The target is a DUF6265 domain-containing protein from Gemmatimonadota, possibly just one domain of it: MRHGTSLSIAFAMVVLGAAATPRLADSPPDSPIAKLGWLAGCWERTAGNRIVEEQWTRPRGRTMLGMSRTVVGDSTITYETMRIYERGTSLVYAAAPSGQAPAEFVAEAPTDTLAVFSNLAHDFPQRVIYRKGRADSLFARVEGISRGVLRGSDFRMARVACVG

The starting binder is a 116-residue nanobody (VHH): QVQLVESGGGLVQPGGRLRLSCAASGFYFDFYLMQWYRQSPGTERELVAAIFIDTGETDYGDSVKGRFTISRDNAKTTVYLEMNSLKPEDTATYYCSAKFFLRTYWGRGTQVTVSS

The site is built mostly from the target's β-strands, with loop residues Q100, D123, F124, P125 and R147 alongside. Numbering runs sequentially along each chain and follows no antibody scheme. All structures and binding effects here come from computation, not from experiment.

Each trial modifies the best design so far, the incumbent, and is compared with it. The first incumbent is the starting nanobody, which has no reliably modelled position on the target.

## Trial 1: CDR3 position 102

L102→P reduces predicted binding. Proline restricts the backbone and removes its hydrogen-bond donor, which might not suit this loop. Neither design docks reliably, though, so there are no contacts to check that against.

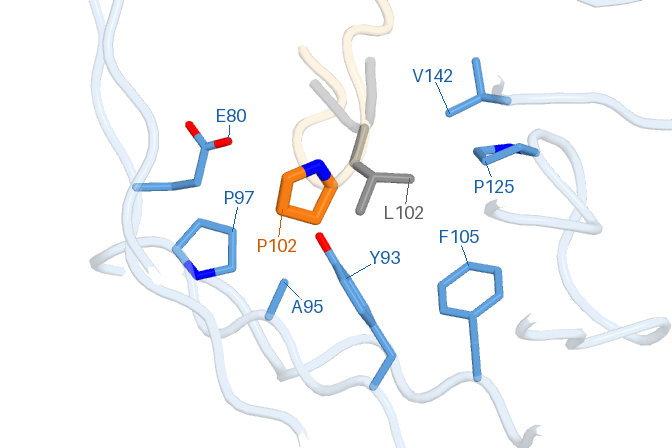
The binder's L102→P near target Y93, P97 and F105, with the old side chain gray, the new one orange and target residues blue. Each close-up shows one of several predicted models, with close polar atoms joined by dashes; the text goes by what most predictions agree on, which may be fewer bonds.

## Trial 2: CDR3 positions 100 and 102

F100→L/L102→P underperforms in silico. Exchanging an aromatic ring for a smaller aliphatic side chain does not rescue the proline variant. The binder's placement remains uncertain, and the starting design stays.

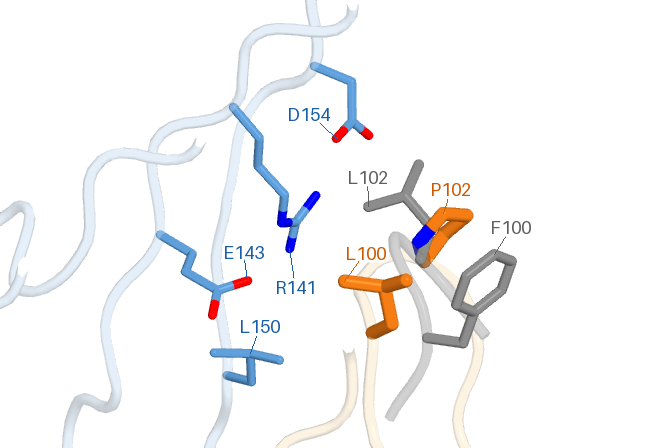
F100→L/L102→P near target R141, E143, L150 and D154, with the old binder laid onto the new pose.

## Trial 3: CDR3 position 102

L102→A is predicted to be damaging. Alanine is easier on the backbone than proline but offers little hydrophobic surface. Again, no dependable complex emerges to explain the result.

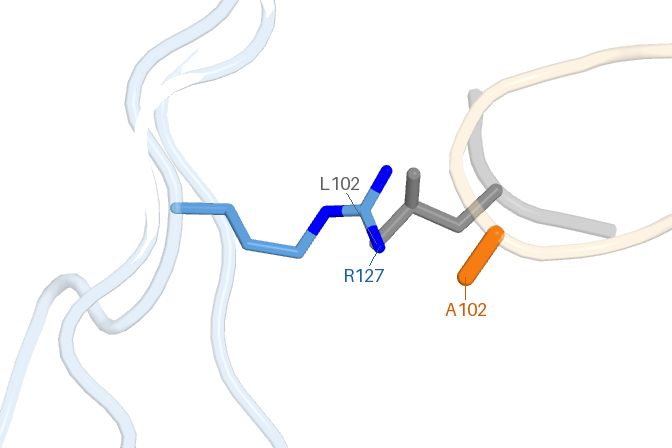
L102→A near target R127, with the old binder laid onto the new pose.

## Trial 4: CDR3 position 102

With L102→V, predicted binding is improved, and this variant becomes the incumbent. The binder now docks convincingly, with its V102 against target Y93 and V128. Valine may fit this hydrophobic patch better than the longer leucine, while offering more surface than alanine and more backbone freedom than proline.

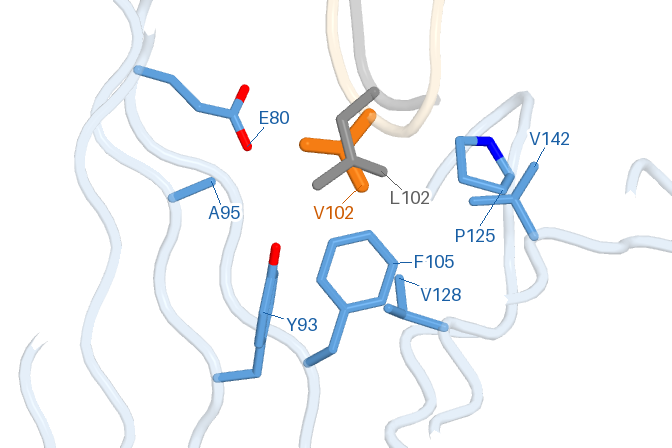
L102→V among target Y93, A95, F105 and V128.

## Trial 5: CDR2 position 52

F52→V sharply reduces predicted binding. The incumbent's F52 rests against target F124 and R151, and with valine the binder loses its well-defined placement. A broad ring can lie against both another aromatic and an arginine, and valine is probably too short to span them.

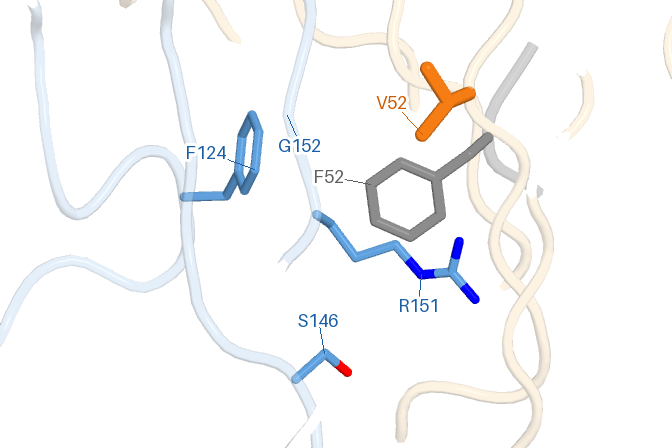
F52→V beside target F124, S146 and R151.

## Trial 6: CDR1 position 29

F29→D outperforms the incumbent in silico and is kept. Neither side chain touches the target consistently, and elsewhere the binder's R103 loses its packing on target T78, so the contacts do not explain the gain. An acid may simply suit the surroundings better than an unused hydrophobic ring.

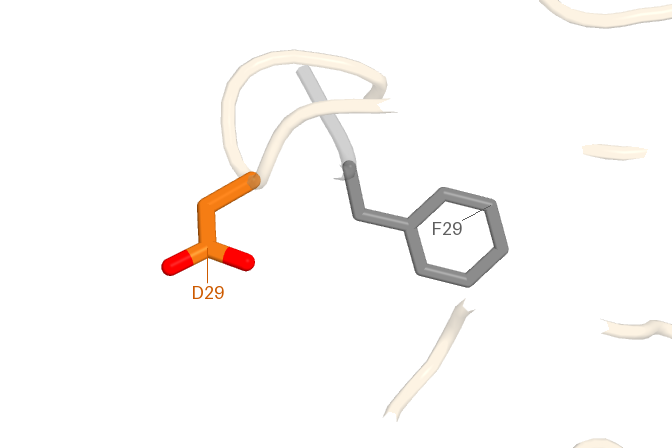
F29→D, with no target residue close enough to be drawn.

## Trial 7: CDR2 position 54

D54→N is predicted to be tolerated, with binding essentially unchanged. Neither the acid nor its neutral amide makes a lasting target contact. The binder's D59 gains a salt bridge to target R151, but with no clear benefit the incumbent stays.

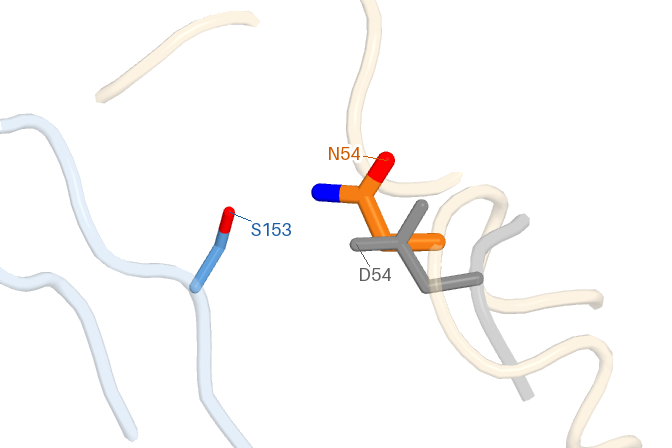
D54→N near target S153.

## Trial 8: CDR1 and CDR3

Y28→W/F101→N underperforms by a wide margin in silico, and the complex is no longer reliably modelled. The binder's Y28 only grazes target R50, whereas its F101 nestles among target V128, Y130, A140, R141, V142 and F155. Putting a small polar amide in that largely hydrophobic pocket is the likelier cause, although the two changes are not tested separately.

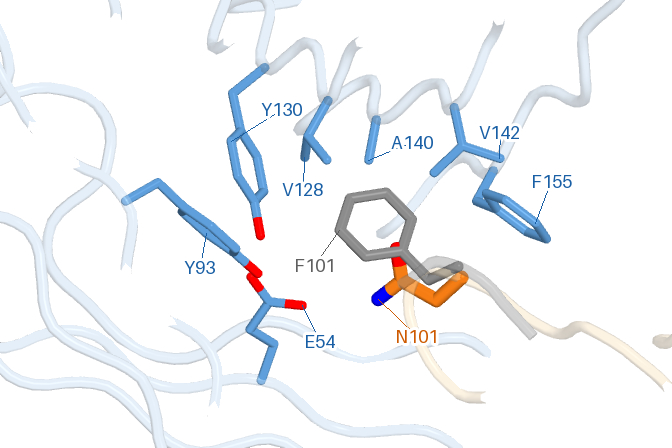
F101→N among target V128, Y130, A140, V142 and F155.

## Trial 9: CDR2 and CDR3

D54→N/F100→Y/R103→A is predicted to be advantageous, and all three changes carry forward. The binder's F100 lay against target V52 and F155. Its Y100 keeps F155, packs on target T78 and hydrogen-bonds to target T70, a bond that phenylalanine's side chain cannot make.

At binder position 103, alanine gives up arginine's salt bridge to target E80 and settles against target P97, which the binder's V102 now reaches too. The binder's F101 slips off target Y130, and its N54 remains out of steady contact. Since D54→N was neutral alone, the CDR3 pair probably supplies the gain.

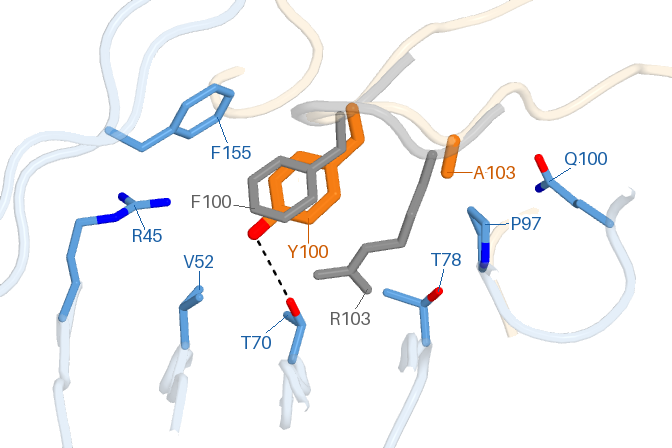
F100→Y/R103→A near target T70, T78, P97 and F155.

## Trial 10: CDR3 position 99

Predicted binding is greatly reduced by K99→L. The incumbent's lysine both packs against target F124 and hydrogen-bonds to that residue's backbone. Leucine is nonpolar throughout and cannot replace the bond, which may be why the variant finds no dependable placement.

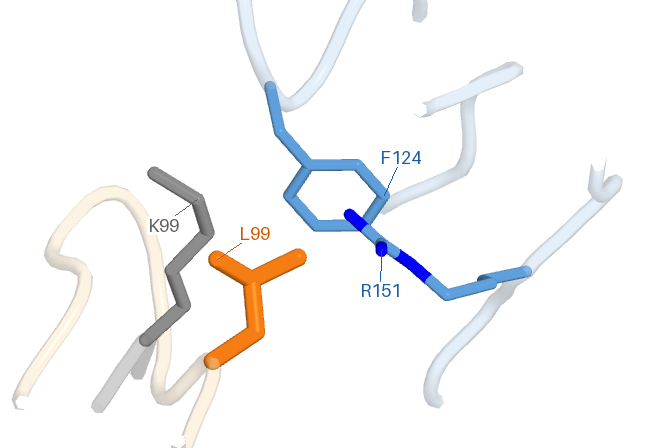
K99→L beside target F124 and R151.

## Trial 11: CDR1 position 33

L33→I is predicted to be severely damaging. Isoleucine still touches target F124, as leucine does, but its neighbours shift. The binder's Y32 loses target F124 and V142 and its F27 loses target I77, while its Y28 picks up target V72. Branching closer to the backbone may disturb how CDR1 sits.

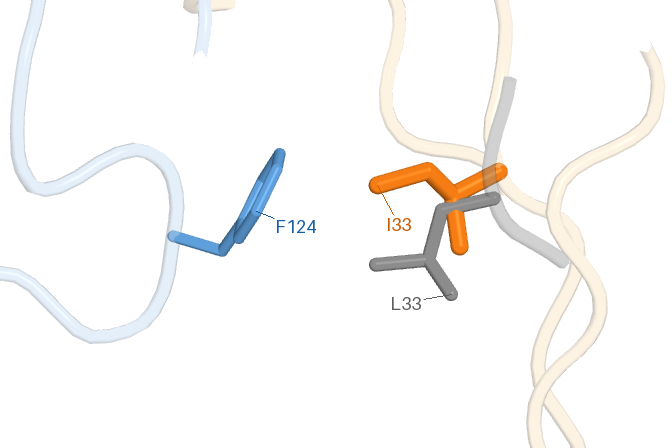
L33→I against target F124.

## Trial 12: CDR1 position 33

L33→T also underperforms badly in silico. Where leucine packs on target F124, the smaller, polar threonine leaves the whole binder without a trustworthy position. Threonine and isoleucine both branch at the β-carbon, suggesting that leucine's shape matters as well as its hydrophobicity.

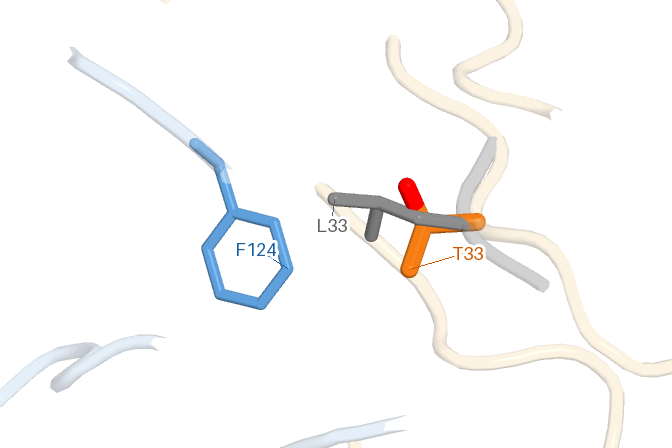
L33→T near target F124, with the variant laid onto the earlier design's pose.

## Trial 13: all three CDRs

F31→L/N54→G/E57→S/A103→K reduces predicted binding, so none of it is kept. There are new contacts: the binder's L31 reaches target F155, and its K103 adds target E80 while retaining P97. Its S57 hydrogen-bonds to target R151 in place of glutamate's salt bridge, and position 54 stays clear of the target.

Elsewhere, the binder's D29 pairs with target R45, and CDR2 gains contacts with target R151 and G152. But binder F27, D30 and Y32 let go of target I77, R50 and F124, respectively. The losses may outweigh the gains, though no single change can be blamed.

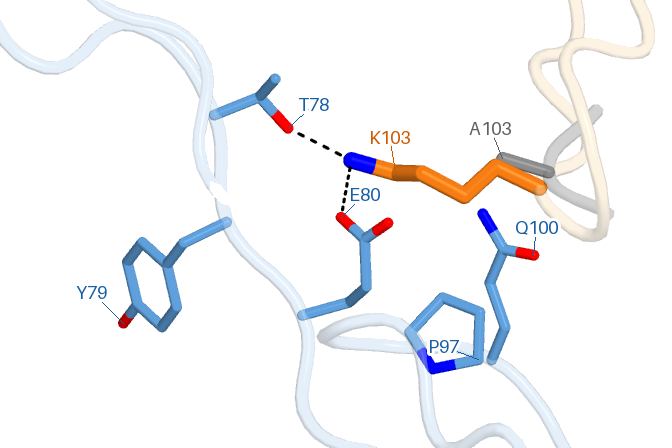
A103→K near target E80, P97 and Q100.

## Trial 14: CDR2 and CDR3

T58→I/F101→W improves predicted binding and gives a new incumbent. Binder position 58 only brushes target R151 either way. The binder's W101 keeps phenylalanine's contacts with target V128, A140, V142 and F155, adds Y130 and R141, and hydrogen-bonds to target Y93. Meanwhile, binder D59 gains packing on target S146 and binder Y100 leaves target F155.

A larger ring with its own hydrogen-bond donor plausibly suits the pocket better, although tryptophan is not tested alone.

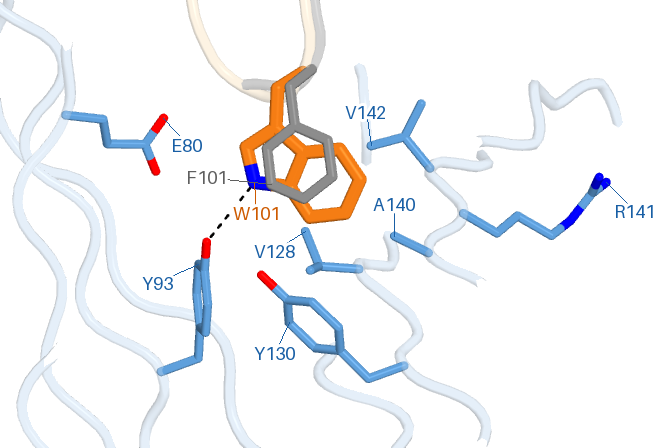
F101→W among target Y93, V128, Y130, A140 and V142.

## Trial 15: CDR2 position 59

D59→N underperforms in silico. Asparagine preserves the hydrogen bond to target S146 and the packing on target R147, but loses the packing on S146 and the salt bridge to target R151. The binder's K99 also loses its salt bridge to target D123, while its Y100 regains target F155. Beside two arginines, the negative charge seems worth having, and aspartate stays.

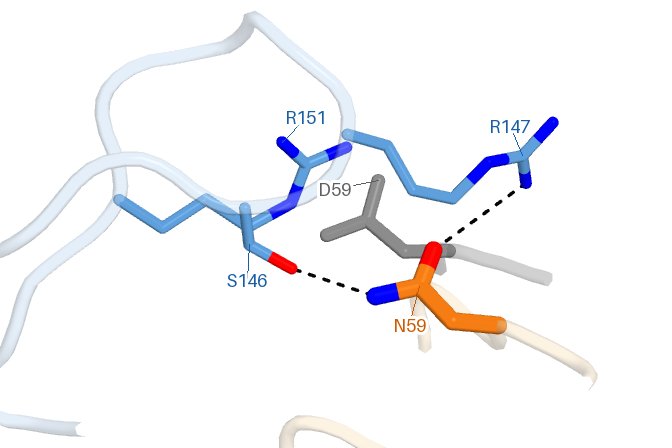
D59→N beside target S146, R147 and R151.

## Trial 16: CDR1 and CDR3

Y32→T/T104→S is predicted to be advantageous and is carried forward. The binder's Y32 covered target F124, V142, S153 and F155. Threonine retains F124 and S153, adds G152 and hydrogen-bonds to S153. Binder position 104 keeps its backbone hydrogen bond to target Q100.

New hydrogen bonds also link binder N54 to the backbone of target G152 and binder Y100 to target R45. Binder D59 stops packing on target S146, and binder K99 loses its salt bridge to target D123. The smaller residue at 32 may allow a closer polar fit, but the pair shares the credit.

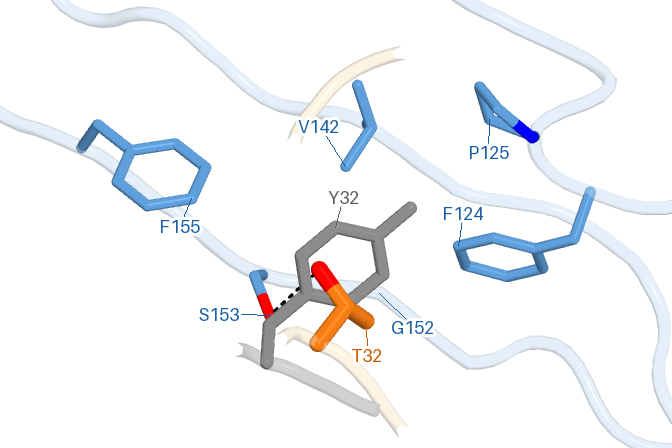
Y32→T near target F124, G152 and S153.

## Trial 17: CDR1 and CDR2

G26→M/F27→G/E57→Y/I58→D outperforms the incumbent in silico and replaces it. The binder's M26 packs on target I77, which glycine only skimmed, while its G27 gives up phenylalanine's contacts with target R50, I77 and T78. Binder V2 now rests on target T78, and binder D30 on target R50.

In CDR2, Y57 packs on target R151 without glutamate's salt bridge, and D58 makes no consistent contact. Binder D59 trades its bonds to target S146 and R151 for a salt bridge to target R147, and binder Y100 loses its hydrogen bond to target R45. The gain may come from this overall repacking and cannot be assigned to one change.

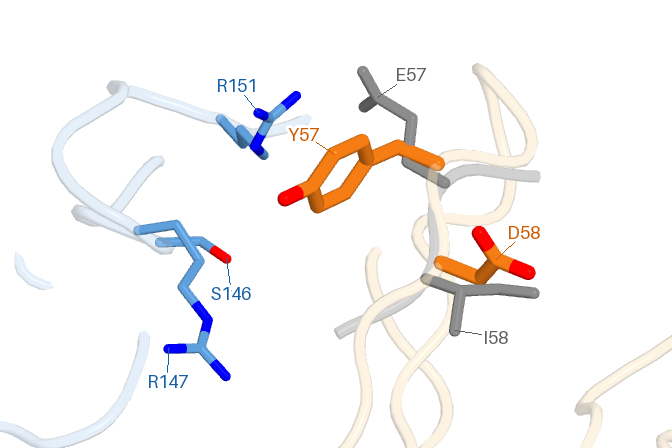
E57→Y/I58→D near target S146, R147 and R151.

## What the target wants

The design from trial 17 is the best overall, with a confidently modelled interface and predicted binding greatly improved over the start: QVQLVESGGGLVQPGGRLRLSCAASMGYDDFTLMQWYRQSPGTERELVAAIFINTGYDDYGDSVKGRFTISRDNAKTTVYLEMNSLKPEDTATYYCSAKYWVASYWGRGTQVTVSS

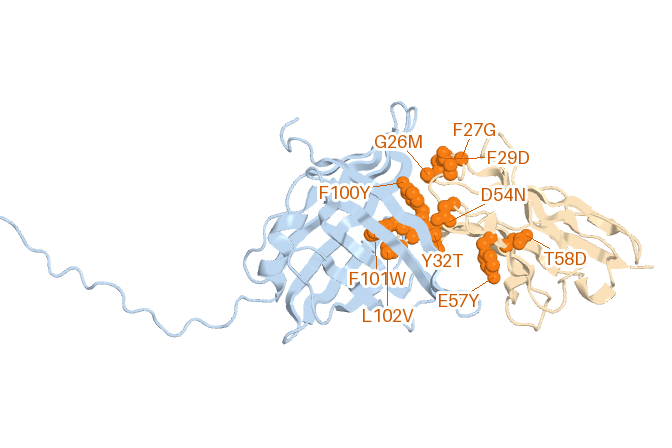
The final complex, with the target pale blue, the binder pale orange and side chains that differ from the start shown as orange spheres.

In CDR3, the predictions favor a large aromatic at binder position 101, filling the target pocket around V128, Y130, V142 and F155. They favor valine at 102, which ends up against target P97, F105 and P125. The best design also uses tyrosine at 100 to hydrogen-bond to target T70, and alanine at 103 against target P97.

Target F124 is the other apparent anchor. Around it, the predictions favor the binder's aromatic F52, leucine at 33 and lysine at 99, which in the final model also forms a salt bridge with target D123. Binder T32 joins this cluster and hydrogen-bonds to target S153.

Acids appear to suit the target's arginines: binder D29 and D30 pair with target R50, D30 also with target R45, and binder D59 with target R147. A salt bridge is not always needed, however, since those from binder positions 57 and 103 disappear in designs with improved predicted binding.

The predictions argue against leucine, proline or alanine at binder position 102, β-branched residues at 33, shrinking F52, removing the polar tip of K99 and neutralizing D59. A small polar residue at 101 is probably best avoided too.